Scientist: This site mixes greasy and aromatic side chains with charged ones, so a binder has to cover the first kind without stranding the second. The target is acyl-CoA binding protein from Morchella: MTSAEFDAAVTAVNSFKKMPSQDDALLFYAYFKTAKFGKPTDGRPGLFDMKGRYKYDAWAKAADELSPEEAQKKYIELYESKKADYEN

The starting nanobody is: EVQLAESGGGLVEPGGSLRLSCAASGRVTSNNPMGWGRQAPGKQRELVATIDRDGSTAYVDSVKGRFTISRDNAKNTVYLQMNSLKPEDTAVYYCNALVNVGSGDFSDSWGQGTQVTVSS

Predicted structure:
């Protein structure tokens, strides 16, 4: 179960007017996946699924470091620290 | 914006070498996974070499031992060193980067391509 604060942050991030940086976008993704699903259950994608491997590696790293509850907090913290850069 | 500019293609004899360069700019940095693809006449474009942001590389079997991908972060440039070239390597070679496209998604961005022709 995710918190109302997390859910609101996700909605706000999906509504950003400016494109987040490559690193911020990947962190938002990884924290979101960890918060919602915990650790990845499938194996690492094949060598030439470059998008799949990129996303999997970030998710797996976050899930090794954070519980789902901690990932929700990390997502919210990232949003709050970055919203001025991207919201308008 | 995303800008990928390839150079270094040309005509070369079998057994020869070429070095391709891809100057990246805009939102593409050393934090983006990058690679090289190629499209031979009548074939689909295929990735042949990749480099992750941590410097890890991968190659298709047909070019292993002959091609080397590398990155110069200071110049924001990715290279493909192609040795022991074969006629089968003839293709348009494209630089590739995986870039954020918003809403938690990422997509391949491709350059304009540079022609490599291996012929006697």
């Amino acid at each position: 179960m995710t918190s109302a604060e997390f859910d609101a942050a996700v909605t706000a991030v999906n509504s950003f007017k400016k494109m987040p940086s490559q690193d911020d976008a990947l962190l938002f993704y990884a924290y979101f996946k960890t918060a919602k699903f915990g650790k990845p259950t499938d194996g690492r994608p094949g060598l030439f699924d470059m998008k799949g491997r990129y996303k999997y590696d970030a998710w797996a790293k976050a899930a090794d470091e954070l519980s789902p509850e901690e990932a929700q907090k990390k997502y919210i913290e990232l949003y709050e620290s970055k919203k001025a850069d991207y919201e308008n | 914006e995303v800008q990928l500019a390839e150079s270094g293609g040309g005509l070369v004899e079998p057994g020869g070498s070429l070095r391709l360069s891809c100057a990246a700019s805009g939102r593409v940095t050393s934090n983006n996974p990058m690679g090289w693809g190629r499209q031979a006449p009548g074939k689909q474009r295929e990735l042949v070499a990749t480099i992750d942001r941590d410097g890890s590389t991968a190659y298709v079997d047909s070019v292993k031992g002959r091609f080397t991908i590398s990155r110069d972060n200071a110049k924001n440039t990715v290279y493909l060193q192609m040795n022991s070239l074969k006629p089968e390597d003839t293709a348009v070679y494209y630089c590739n980067a995986l870039v954020n496209v918003g809403s938690g998604d990422f997509s391949d961005s491709w350059g304009q391509g540079t022609q490599v022709t291996v012929s006697s």

Colleague: Every structure and binding effect here is a computer prediction, with nothing measured. Numbering is sequential along each chain, and each mutant is compared with the reference, the best design so far.

Scientist: What happens with the binder's tyrosine 59 to isoleucine and phenylalanine 106 to asparagine?

Colleague: Predicted affinity falls sharply, and no reliable complex emerges. Tyr59 only grazes the target, but Phe106 in CDR3 lies against target Gln22, Ala25, Leu26, Lys51, Tyr54 and Lys55. A small amide probably cannot replace that ring.

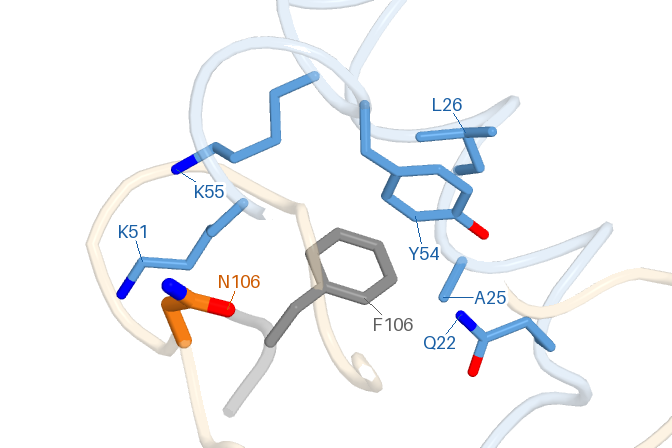
Phenylalanine 106 to asparagine, overlaid on the earlier pose near target Leu26, Tyr54 and Lys55, with old side chains gray, new ones orange and target residues blue. Dashes in these pictures mark polar contacts in a single prediction; a bond that most other predictions lack is treated as absent in the text.

Scientist: Asparagine 32 to serine, with leucine 98 to phenylalanine?

Colleague: This scores far below the reference, with an uncertain pose. Asn32 in CDR1 normally hydrogen-bonds to target Gln22, while Leu98 in CDR3 nestles against target Met50, Lys51 and Tyr54. Serine may be too short, or the ring too bulky.

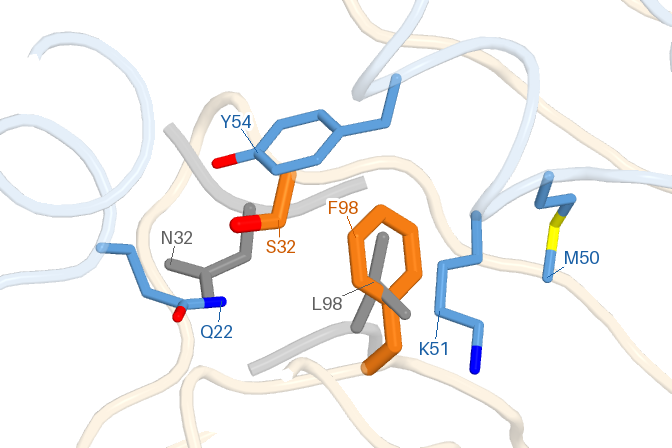
Asparagine 32 to serine and leucine 98 to phenylalanine, with target Gln22, Met50, Lys51 and Tyr54.

Scientist: Asparagine 100 to leucine and serine 103 to proline, both in CDR3?

Colleague: Computed binding goes down steeply, and the placement is unreliable. Ser103 hardly meets the target, whereas Asn100 hydrogen-bonds to the backbone of target Pro20, which a leucine side chain cannot do.

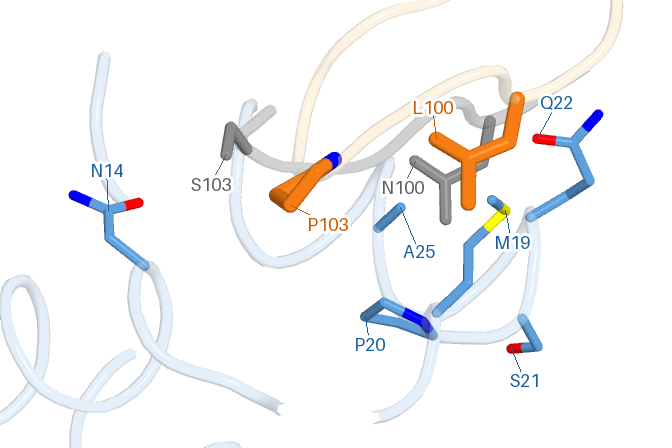
Asparagine 100 to leucine and serine 103 to proline, near target Asn14, Met19, Pro20 and Gln22.

Scientist: How about asparagine 31 to phenylalanine and valine 99 to tyrosine?

Colleague: The mutant is inferior by the score. Phe31 gives up the hydrogen bond from CDR1 to target Asp23, and Tyr99 merely brushes target Gln22, as valine does. Two rings add little contact and cost a polar link.

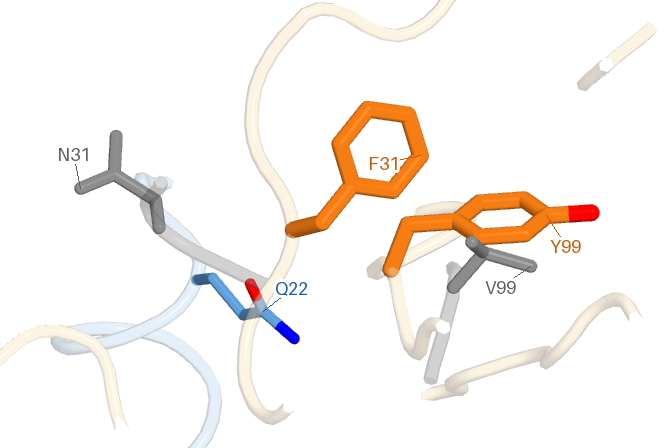
Asparagine 31 to phenylalanine and valine 99 to tyrosine beside target Gln22, with the old binder overlaid on the new pose.

Scientist: Leucine 98 to tyrosine, with valine 99 to histidine?

Colleague: Predicted affinity falls, with no dependable pose. Val99 is peripheral, so I suspect that a ring fits poorly where Leu98 meets target Met50 and Tyr54.

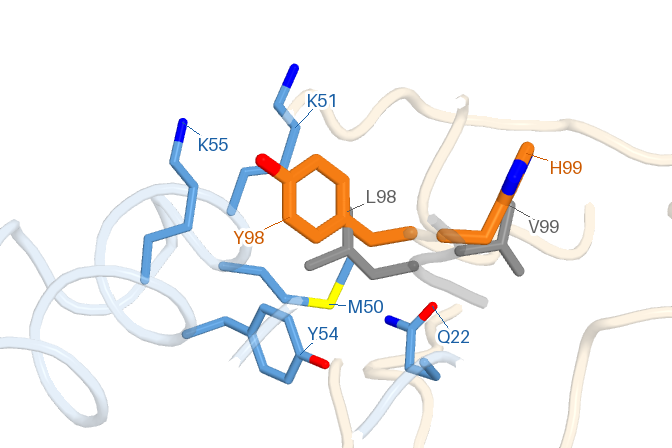
Leucine 98 to tyrosine and valine 99 to histidine, near target Gln22, Met50, Lys51 and Tyr54.

Scientist: Glycine 102 to valine and aspartate 105 to leucine?

Colleague: Computed binding goes down a long way, and the docking is doubtful. Leucine cannot keep Asp105's salt bridge to target Lys51, and valine may restrict a CDR3 bend that glycine allows.

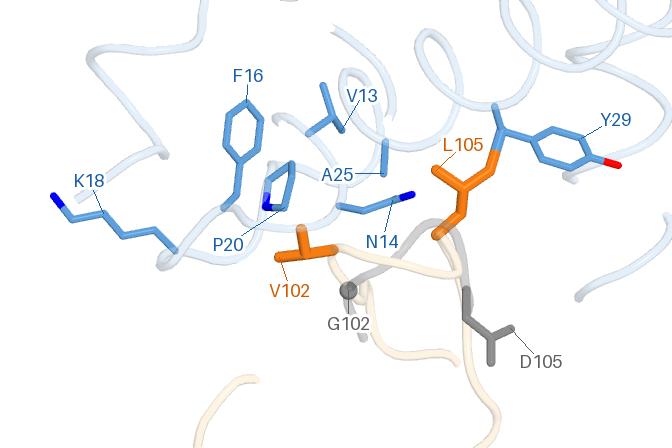
Glycine 102 to valine and aspartate 105 to leucine, with target Val13, Pro20, Ala25 and Tyr29.

Scientist: Asparagine 32 to threonine, plus phenylalanine 106 to isoleucine?

Colleague: It is far inferior by the score, again without a trustworthy pose. Isoleucine is hydrophobic but lacks the flat face Phe106 offers target Leu26 and Tyr54. Threonine may also miss target Gln22.

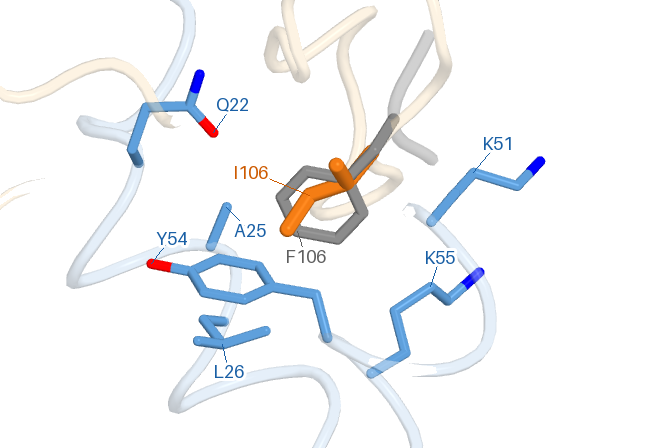
Phenylalanine 106 to isoleucine, among target Gln22, Ala25, Leu26, Lys51, Tyr54 and Lys55.

Scientist: Leucine 98 to aspartate and valine 101 to methionine?

Colleague: Predicted affinity drops heavily, and no pose is convincing. Val101 only skims target Met19. The likelier cause is burying a carboxylate against target Met50 and Tyr54, even with target Lys51 nearby.

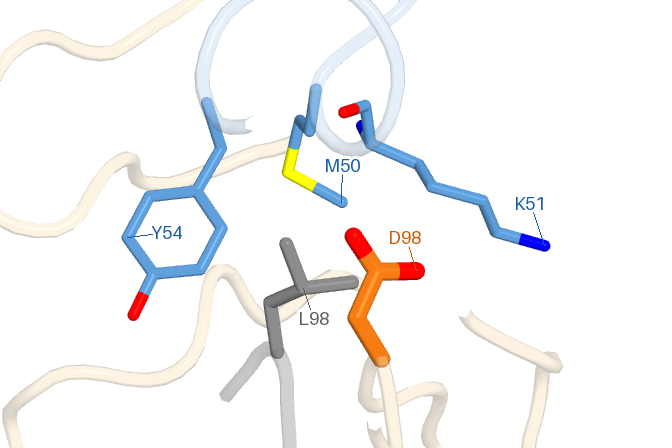
Leucine 98 to aspartate, beside target Met50, Lys51 and Tyr54.

Scientist: Aspartate 52 to tyrosine, with serine 103 to proline?

Colleague: This scores far above the reference and replaces it. Asp52 in CDR2 sits near the like-charged target Asp57; tyrosine removes that repulsion and rests on target Met50 and Arg53. Pro103 meets target Val13 and Pro20, and binder Gly104 gains a backbone hydrogen bond to target Ala25, although Asp105 loses its salt bridge. Proline's presence here points to Leu100 as the problem in the earlier pairing.

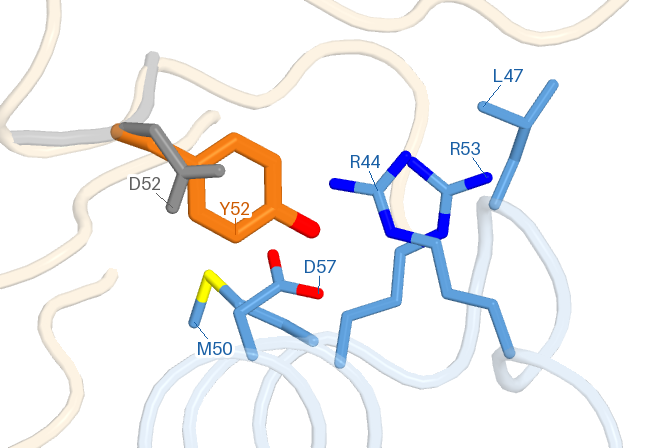
Aspartate 52 to tyrosine, with target Arg44, Leu47, Met50, Arg53 and Asp57.

Scientist: From there, asparagine 31 to histidine and serine 56 to glutamate?

Colleague: Computed binding goes up, so both mutations carry forward. His31 preserves the hydrogen bond to target Asp23. Ser56 in CDR2 has no lasting contact, but glutamate forms a salt bridge with target Arg44, plausibly the main gain.

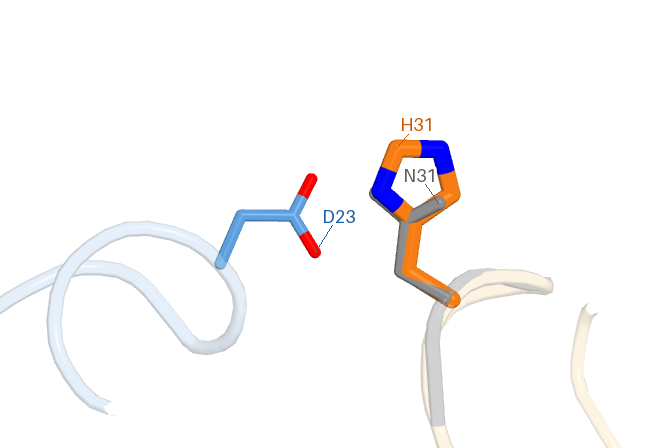
Asparagine 31 to histidine, next to target Asp23.

Scientist: Tyrosine 52 to asparagine and tyrosine 59 to arginine?

Colleague: Predicted affinity is about level, and the reference stays. Asn52 loses tyrosine's packing and its hydrogen bond to the target Leu47 backbone, while position 59 remains marginal. Perhaps removing the negative charge at 52 matters more than adding a ring, or Pro103 supplies much of that earlier gain.

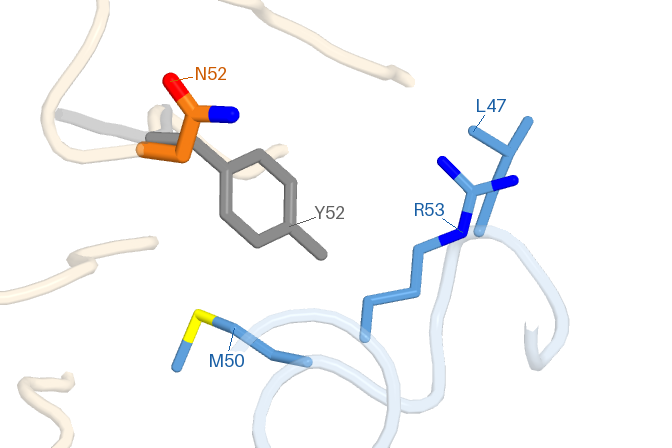
Tyrosine 52 to asparagine, near target Leu47, Met50 and Arg53.

Scientist: Histidine 31 to tryptophan, with proline 103 to valine?

Colleague: That scores below the reference. Trp31 spreads over target Gln22, Asp23 and Leu26 but drops the hydrogen bond to Asp23. Val103 trades target Pro20 for Phe28, and binder Gly104 lets go of target Ala25. Broader contact apparently fails to repay those losses.

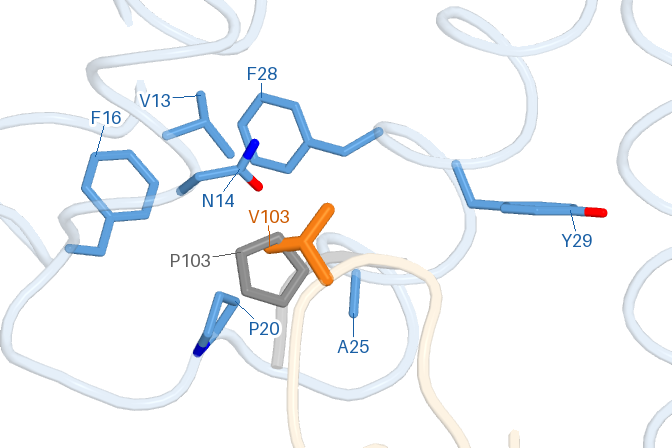
Proline 103 to valine, with target Val13, Pro20, Ala25 and Phe28.

Scientist: Alanine 97 to tryptophan and glycine 104 to tyrosine?

Colleague: Computed binding goes down markedly. Tyr104 reaches target Tyr29 but forfeits the backbone bond to target Ala25, and binder Pro103 leaves target Pro20. Ala97 grazes target Met50, yet Trp97 finds no stable partner. Either ring could be distorting CDR3.

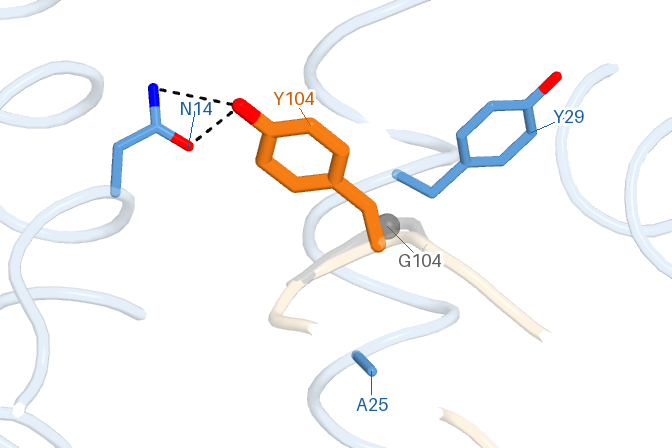
Glycine 104 to tyrosine, near target Asn14, Ala25 and Tyr29.

Scientist: Alanine 58 to glycine and glycine 104 to methionine?

Colleague: The mutant is superior by the score and becomes the reference. Met104 also forgoes the backbone bond, but reaches target Phe28, Tyr29, Phe32 and Tyr75, an aromatic pocket that should suit a flexible, nonpolar chain. Gly58 loosens its own hold on target Leu47, while binder Thr50, Tyr52 and Glu56 gain contacts there, so either mutation may contribute. Binder Arg53 loses its salt bridge to target Asp23.

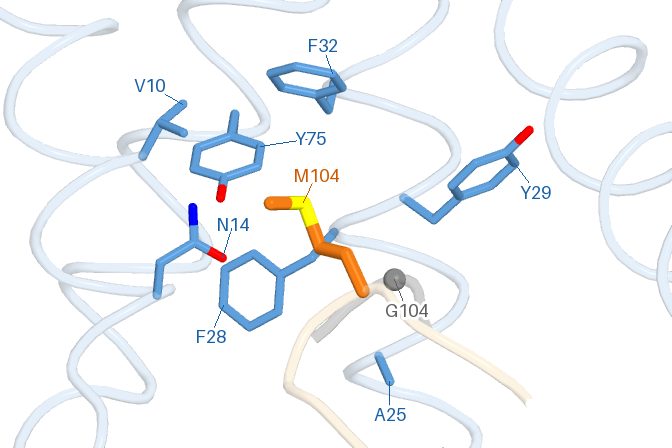
Glycine 104 to methionine, with target Phe28, Tyr29, Phe32 and Tyr75.

Scientist: Asparagine 32 to arginine, with tyrosine 59 to phenylalanine?

Colleague: Predicted affinity falls. Arg32 still hydrogen-bonds to target Gln22 and Phe59 stays peripheral, but binder His31 loses its hold on target Asp23. The longer arginine may be displacing its neighbor.

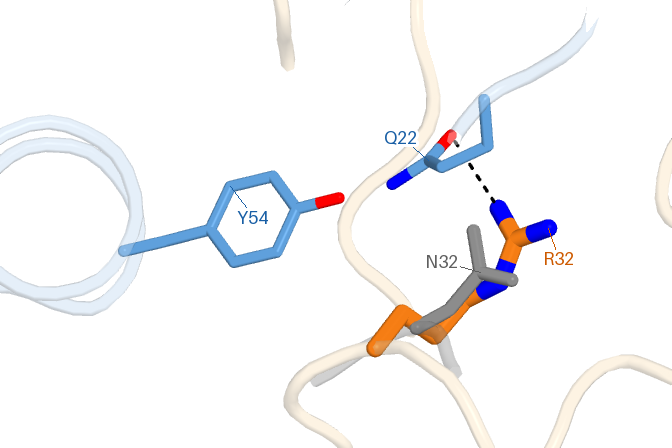
Asparagine 32 to arginine, beside target Gln22 and Tyr54.

Scientist: Tyrosine 59 to lysine and leucine 98 to asparagine?

Colleague: It scores far below the reference. Lys59, like tyrosine, scarcely reaches target Phe48. Asn98 keeps the backbone bond to target Gln22 but no longer covers target Met50 and Tyr54. That lost packing probably outweighs the salt bridge binder Arg53 regains.

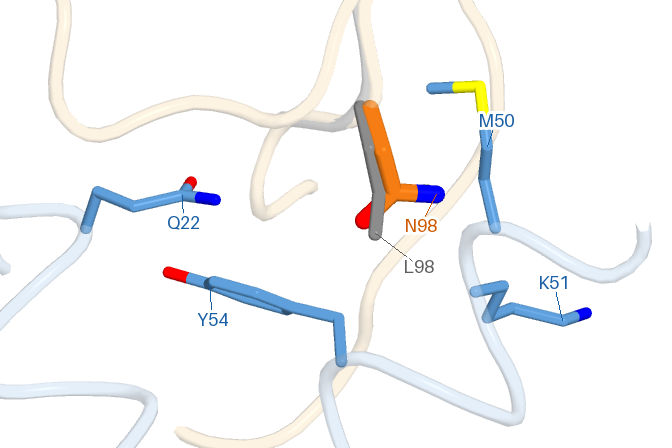
Leucine 98 to asparagine, with target Gln22, Met50, Lys51 and Tyr54.

Scientist: Which design is best overall?

Colleague: The one carrying His31, Tyr52, Glu56, Gly58, Pro103 and Met104. It scores far above the start, with a confidently modelled interface: EVQLAESGGGLVEPGGSLRLSCAASGRVTSHNPMGWGRQAPGKQRELVATIYRDGETGYVDSVKGRFTISRDNAKNTVYLQMNSLKPEDTAVYYCNALVNVGPMDFSDSWGQGTQVTVSS

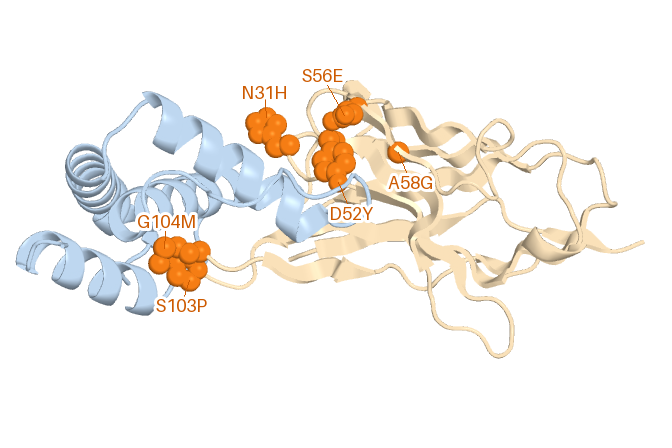
The final complex, with the target pale blue, the binder pale orange and mutated side chains as orange spheres.

Scientist: So what does this target want from a binder?

Colleague: The mutations come in pairs, so individual roles are inferred. The predictions favor a hydrophobic CDR3 core: Leu98 on target Met50 and Tyr54, Phe106 on target Leu26 and Tyr54, Pro103 on target Val13 and Pro20, and Met104 in the aromatic pocket. Around it, they favor modestly sized hydrogen-bonding side chains at binder positions 31, 32 and 100, facing target Asp23, Gln22 and the Pro20 backbone. CDR2 does best with a neutral residue at 52 and glutamate at 56, near the target's arginines. They disfavor rings or polar groups at 98, giving up the ring at 106, bulk that breaks the hydrogen bond to target Asp23, and negative charge beside target Asp57.